# An antibody Fv against ribosomal protein bS20

The surface covered by the starting antibody lay in the C-terminal half of bS20, a small ribosomal subunit protein, here from Verrucomicrobiota. It spanned two helices and their neighboring loops, mixing isoleucines and alanines with charged and polar side chains. All structures and binding effects described here were inferred by computation, and none was measured.

Target: MANTKSAAKRSRQSLARAHQNRSVRTRLRTLQKRVHSTAKPDAEQIRSLISALDKAAKRGIIHRNAADRRKARLNAFIASGGRK

Starting design: VH: DVQLQESGPSLVKPSQTLSLTCSVTGDSKTSGYWSWIRKFPGNRLEYMGYVNYNGYTYYNPSLKSRISITRDTSKNQYYLDLNSVTTEDTATYYCANGFAPYWGQGTLVTVSA VL: DIVLTQSPATLSVTPGNSVSLSCRASQSISIFLHWYQQKSHESPRLLIKYRKTRASGIPSRFSGSGSGTDFTLSINSVETEDFGMYFCQQNNYFSVTFGGGTKLEIK

Co-folded model of the target and the binder:
Amino acid sequence: MANTKSAAKRSRQSLARAHQNRSVRTRLRTLQKRVHSTAKPDAEQIRSLISALDKAAKRGIIHRNAADRRKARLNAFIASGGRK
Amino acid sequence: DVQLQESGPSLVKPSQTLSLTCSVTGDSKTSGYWSWIRKFPGNRLEYMGYVNYNGYTYYNPSLKSRISITRDTSKNQYYLDLNSVTTEDTATYYCANGFAPYWGQGTLVTVSA
Amino acid sequence: DIVLTQSPATLSVTPGNSVSLSCRASQSISIFLHWYQQKSHESPRLLIKYRKTRASGIPSRFSGSGSGTDFTLSINSVETEDFGMYFCQQNNYFSVTFGGGTKLEIK
């Protein structure tokens, strides 16, 4: 009886966490598309993407190395003036 | 290999504008930005600013009212203008390509009456 | 403005020994910390980019570590050609600054 209530609680928490993680990944893709579609992205767009990557890595939603690689590619993209 | 060469006056009087040219030869696609850096007596480096491929500039806030970095892509040349110089602007001036290992040889500019 | 503080200002070492050079940022600069070497009468050269990636042609005795605010350049088994000035640099998209430098000299 007590084990059944605890299992149900854990299941609801796991589903809620999975939904939050999907929402974060979707936001990351949206922010990245905005920055890369702009020939001259402004500081607010860049700050938003960096902040979102750092927060996602801190929460374990993406691996720290993946966040670092994305930040390094963004840095190189900005330094090139948006040239691919 | 990319090669960079600074040119311009070695002596400038106070209150004048210091103007330097960076001439670039070789493959210029190793980075999308071109920098000016100076080294003061006493070995302190100061990053002055850059211009990138799109013409976007960044200027060190301590220099922002006095500095202009421009380019002529047809000549593959990049320019530094520093207005209203004082003796404290005496330094060796370098141009450089972003994070690539390409720096110019440097040119000493003395600001003196 | 982001300030980079390098320590020590001078480091005396006997060739063959290992050293570590410190760079501390006044606020987080994530991974955007780079290391340069400048020998007497030479232009600076890039050693390490993005805290830990060696530039082309840089010997493996040079390595970098750290993130956020605290960064380290390590030189394993210092060679006589390694003496000179070492600078850290950050480029956090919105500013670029150099540290004050560390002089590596023969003991």

Antibody residues carry HC (heavy chain) or LC (light chain), and residues without either prefix belong to the target. Numbering runs sequentially along each chain and follows no antibody scheme. Each candidate was made from, and compared with, the baseline, meaning the best design up to that point.

## Candidate 1

Two substitutions came together: Y to K at HC position 33 (CDR-H1) and F to V at LC position 94 (CDR-L3). The tyrosine had rested on A79 with a backbone-to-backbone hydrogen bond, and the phenylalanine had covered A43, I46 and R47.

Predicted affinity was about the same, and the baseline stood. HC K33 still lay against A79, without the hydrogen bond, while LC V94 only grazed A43. New packing of LC I31 on K71, LC F32 on I50 and LC Y93 on R47 may have offset the losses.

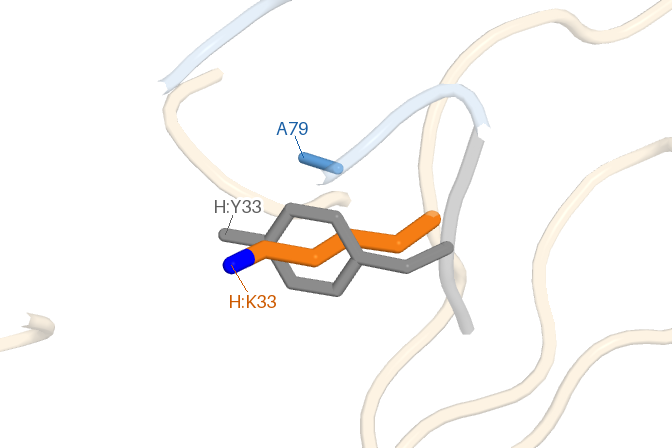
Y to K at HC position 33 beside A79, with the old side chain gray, the new one orange and the target residue blue. Each close-up shows one of several predicted models, with close polar atoms joined by dashes; the discussion ignores those that don't recur across predictions.

## Candidate 2

The substitution was G to N at HC position 32 in CDR-H1, where glycine had brushed A79 and S80.

The candidate was predicted to bind about as tightly as the baseline and was set aside. HC N32 settled against S80, so there appeared to be room for a side chain but little to gain from this one.

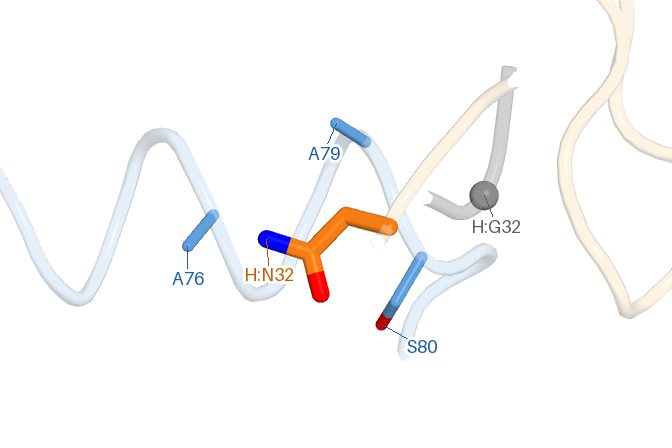
G to N at HC position 32, with A76, A79 and S80.

## Candidate 3

CDR-L3 received S to L at LC position 95. The serine had made no lasting contact with the target.

Predicted affinity was lower, and the serine stayed. The complex could not be modelled with confidence, so no contacts explained the loss. A bulkier side chain may have disturbed the loop that presented LC Y93 and LC F94.

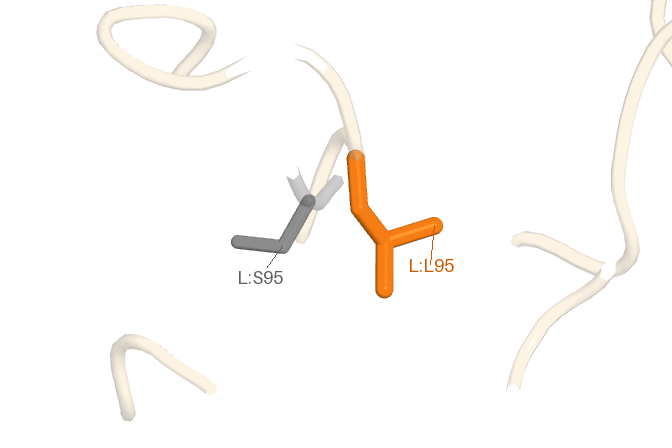
S to L at LC position 95, overlaid on the baseline pose, with no target residue close enough to draw.

## Candidate 4

K to W at HC position 29 (CDR-H1) was paired with F to M at LC position 94. The lysine had no regular target partner, whereas the phenylalanine had lain over A43, I46 and R47.

Predicted binding was essentially unchanged, and neither substitution was kept. HC W29 found no partner either, and LC M94 just reached I46. The pose shifted, with HC Y53 leaving R83 and HC N54 losing its hydrogen bond to the G81 backbone, which suggested some freedom at that edge of the site.

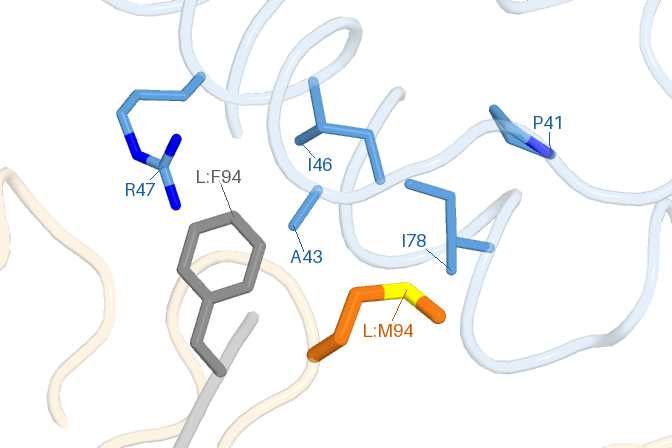
F to M at LC position 94, with P41, A43, I46, R47 and I78.

## Candidate 5

This candidate carried A to G at HC position 100 in CDR-H3. The alanine had no sustained contact with the target.

It was predicted to bind more tightly and became the baseline. HC G100 did not engage the target either, but HC N52 in CDR-H2 now packed against S80. The benefit was presumably indirect: losing a methyl group and gaining backbone freedom may have let the surrounding loops settle differently.

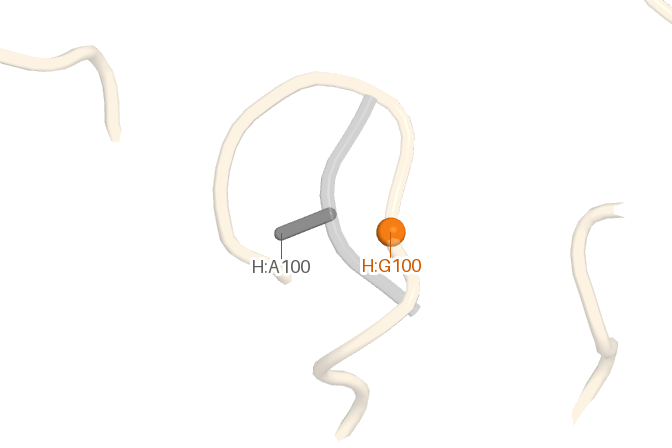
A to G at HC position 100, with no target residue near enough to draw.

## Candidate 6

In CDR-L1, S to G at LC position 30 replaced a serine that had hydrogen-bonded to K71.

The model gave lower affinity, so the baseline was retained. LC G30 had no steady contact with the target. The likely cost was the missing hydroxyl, since glycine has no side chain to accept a hydrogen bond from lysine.

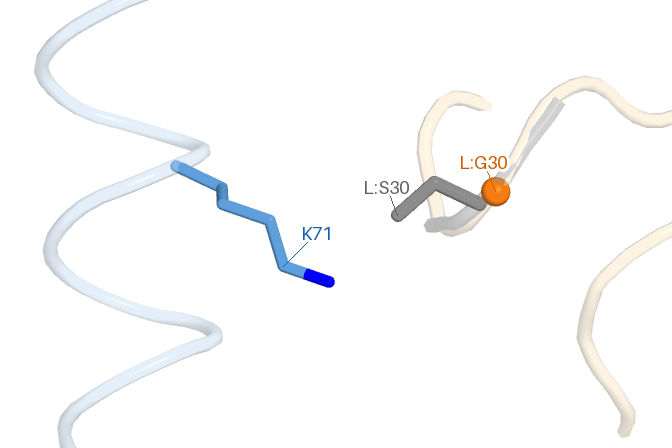
S to G at LC position 30, with K71.

## Candidate 7

F to Y at LC position 94 added a hydroxyl to a ring that, in this baseline, touched A43 and I46.

No clear change in affinity was predicted, and the substitution was dropped. LC Y94 packed on A43 and hydrogen-bonded to its backbone but no longer lay against I46. The polar gain and the hydrophobic loss may have cancelled.

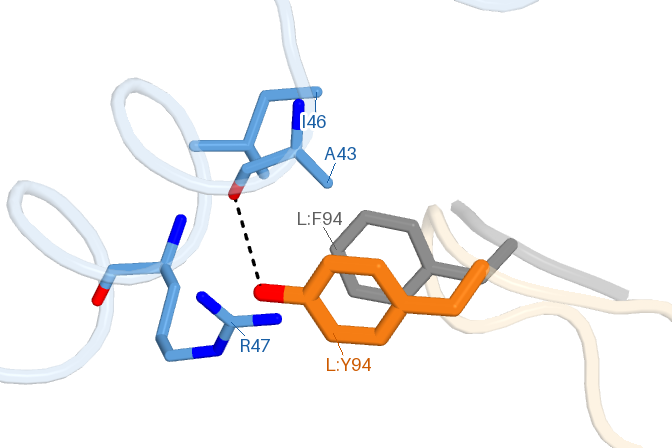
F to Y at LC position 94, with A43, I46 and R47.

## Candidate 8

The substitution was N to F at LC position 91 in CDR-L3. The asparagine had hydrogen-bonded to N75 through both its backbone and its side chain.

This candidate was predicted to bind more weakly and was not pursued. LC F91 rested on A79, and the bonds to N75 were gone. Contact with a small alanine was probably poor compensation for a well-matched pairing of amides.

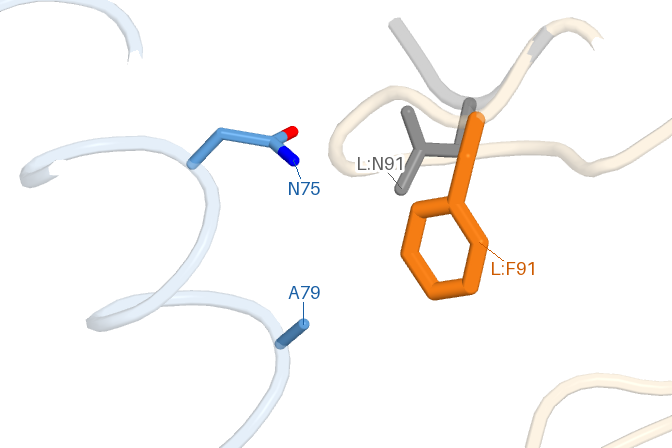
N to F at LC position 91, with N75 and A79.

## Candidate 9

CDR-L3 took F to L at LC position 94 together with V to I at LC position 96. The phenylalanine had touched A43 and I46, and the valine had no consistent target contact.

Predicted affinity was higher, and both substitutions entered the baseline. LC L94 only skimmed A43 and R47, and LC I96 stayed off the target. Meanwhile LC Y93 gained packing on A43 and R47, giving up its packing on L74 and N75 and its hydrogen bond to the K71 backbone. The pair may have helped by reseating that tyrosine, though neither substitution could be credited alone.

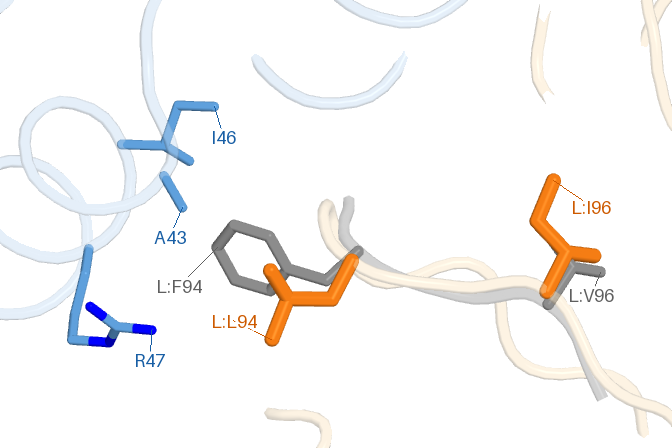
F to L at LC position 94 and V to I at LC position 96, with A43, I46 and R47.

## Candidate 10

I to Y at LC position 31 altered a CDR-L1 residue that had sat against D68 and K71.

The candidate was predicted to bind much more weakly, and isoleucine was retained. No reliable pose emerged. One plausible reading was that the long, rigid ring did not fit where a compact branched side chain had met the helix.

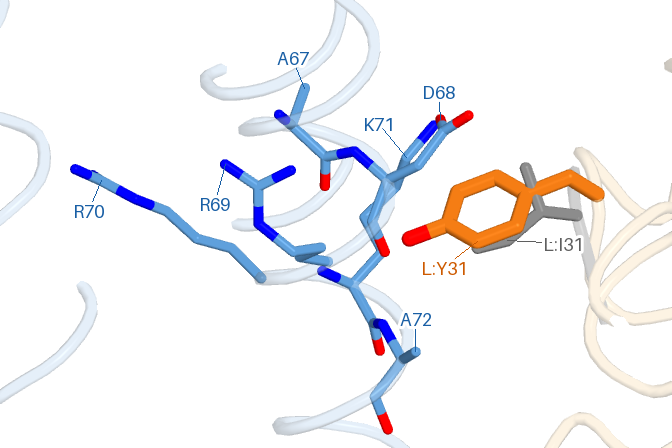
I to Y at LC position 31, overlaid on the baseline pose, with the helix from A67 to A72.

## Candidate 11

Y to F at HC position 33 removed the hydroxyl from the ring that packed on A79.

Weaker binding was predicted, leaving the baseline in place. HC F33 still touched A79, but LC N91 lost its side-chain hydrogen bond to N75. The hydroxyl may have supported nearby polar interactions. Lysine, also polar at its tip, had been tolerated in candidate 1, although alongside another substitution and on an earlier baseline.

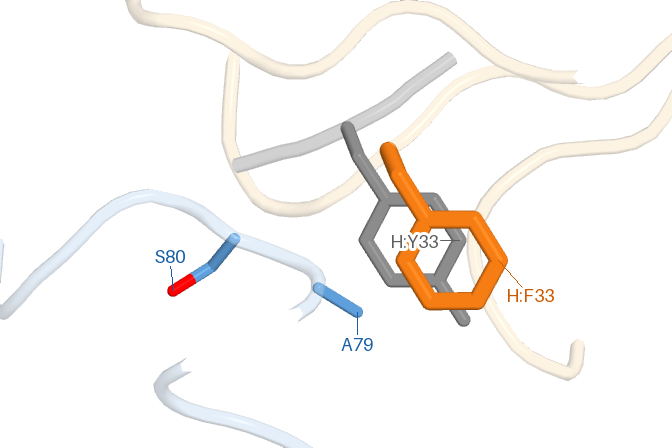
Y to F at HC position 33, with A79 and S80.

## Candidate 12

CDR-L2 received R to P at LC position 51, where arginine had formed a salt bridge with D68.

Predicted affinity stayed roughly level, and the baseline was unchanged. LC P51 made no steady target contact, and neighboring LC K52 lost its own salt bridge to D68 and its hydrogen bond to N65. These interactions may have been worth little overall, as is common when charged groups are also well solvated by water.

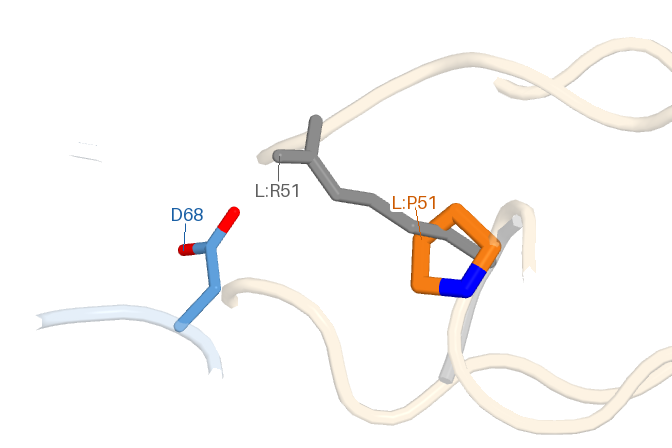
R to P at LC position 51, with D68.

## Candidate 13

R to E at LC position 51 reversed the charge of the arginine paired with D68.

Predicted affinity was far lower, and the candidate was discarded. Its pose was too uncertain to assign contacts. Because uncharged proline had been tolerated, repulsion between glutamate and D68 was a likelier cause than the missing salt bridge alone.

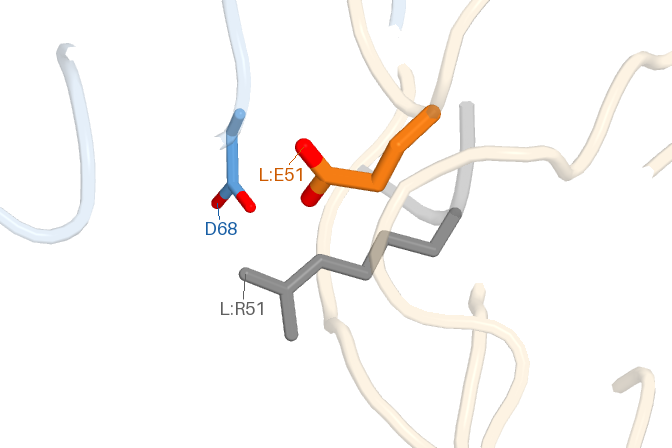
R to E at LC position 51, with D68.

## Candidate 14

S to N at LC position 30 put an amide in place of the hydroxyl that had hydrogen-bonded to K71.

The candidate was predicted to bind more tightly and took over as the baseline. LC N30 kept a hydrogen bond to K71, packed against it and also bonded to D54, while LC K52 lost its bond to N65. An amide both donates and accepts hydrogen bonds, and its longer reach probably let it bridge the two helices. This agreed with the predicted loss for glycine here.

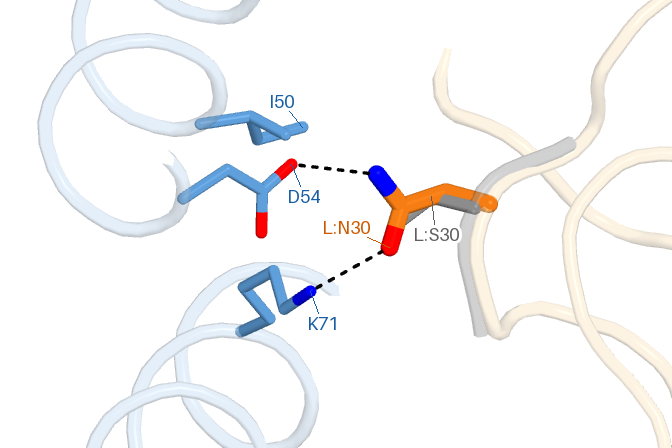
S to N at LC position 30, with I50, D54 and K71.

## Candidate 15

The substitution was F to Y at LC position 32 in CDR-L1. The phenylalanine had nestled among I50, K71 and N75.

Much weaker binding was predicted, so phenylalanine stayed. No trustworthy pose was obtained. The ring probably occupied a snug spot between the helices, where an added hydroxyl would clash or be buried without a partner.

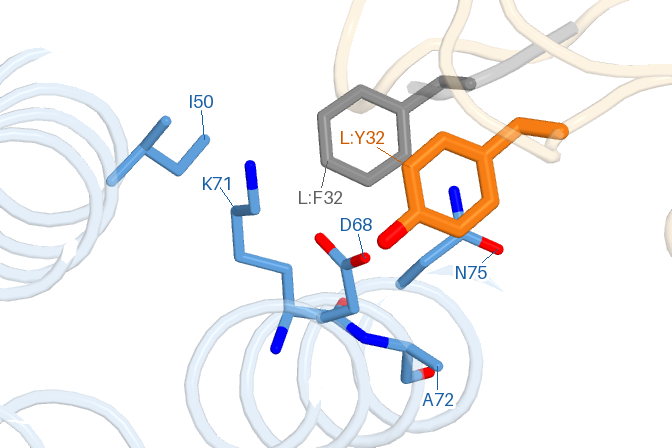
F to Y at LC position 32, with I50, D68, K71, A72 and N75.

## Candidate 16

Y to G at HC position 56 removed a CDR-H2 side chain that had leaned on A39.

Predicted affinity was comparable to that of the baseline, which was kept. HC G56 had no lasting target contact, suggesting that the ring had contributed little at this outlying loop.

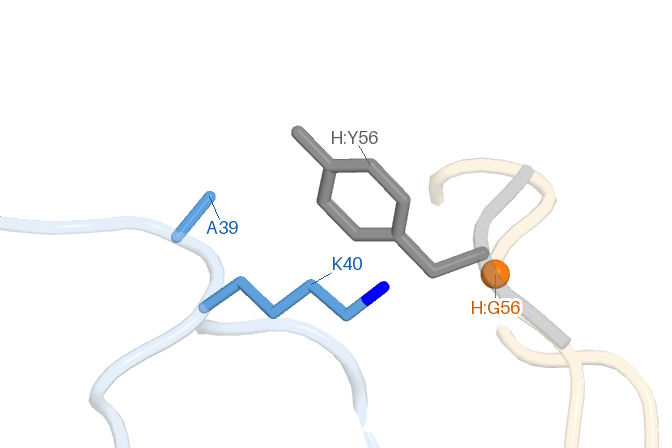
Y to G at HC position 56, with A39 and K40.

## The resulting design

Candidate 14 was the best overall. It carried A to G at HC position 100, S to N at LC position 30, F to L at LC position 94 and V to I at LC position 96. It was predicted to bind far more tightly than the starting design, with a confidently modelled interface.

Final design: VH: DVQLQESGPSLVKPSQTLSLTCSVTGDSKTSGYWSWIRKFPGNRLEYMGYVNYNGYTYYNPSLKSRISITRDTSKNQYYLDLNSVTTEDTATYYCANGFGPYWGQGTLVTVSA VL: DIVLTQSPATLSVTPGNSVSLSCRASQSINIFLHWYQQKSHESPRLLIKYRKTRASGIPSRFSGSGSGTDFTLSINSVETEDFGMYFCQQNNYLSITFGGGTKLEIK

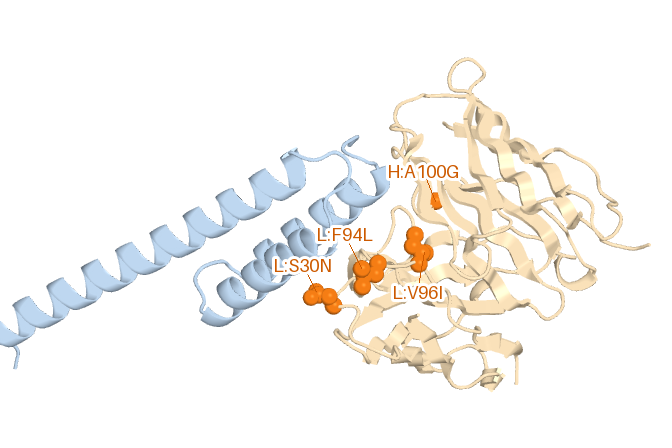
The final complex, with the target pale blue, the binder pale orange and side chains that differ from the start as orange spheres.

## What the predictions favored on bS20

The light chain carried much of the modelled interface. The predictions favored a small amide at LC position 30 bridging D54 and K71, a compact hydrophobe at LC position 31 against D68 and K71, and phenylalanine at LC position 32 against I50, K71 and N75. N75 was best served by hydrogen-bonding partners, namely LC N91 and LC Y50. LC Y93 covered A43, I46, R47 and I50, although neither of these tyrosines was itself varied.

On the heavy chain, tyrosine was preferred to phenylalanine at HC position 33, against A79 and S80. Glycine at HC position 100, and leucine with isoleucine at LC positions 94 and 96, were favored despite little direct contact. HC positions 32 and 56 tolerated the changes tried, and LC position 94 did not need an aromatic ring.

The predictions argued most strongly against tyrosine at LC positions 31 and 32 and against negative charge at LC position 51, facing D68, even though the salt bridge there appeared dispensable. They also disfavored leucine at LC position 95 and the removal of polar side chains at LC positions 30 and 91.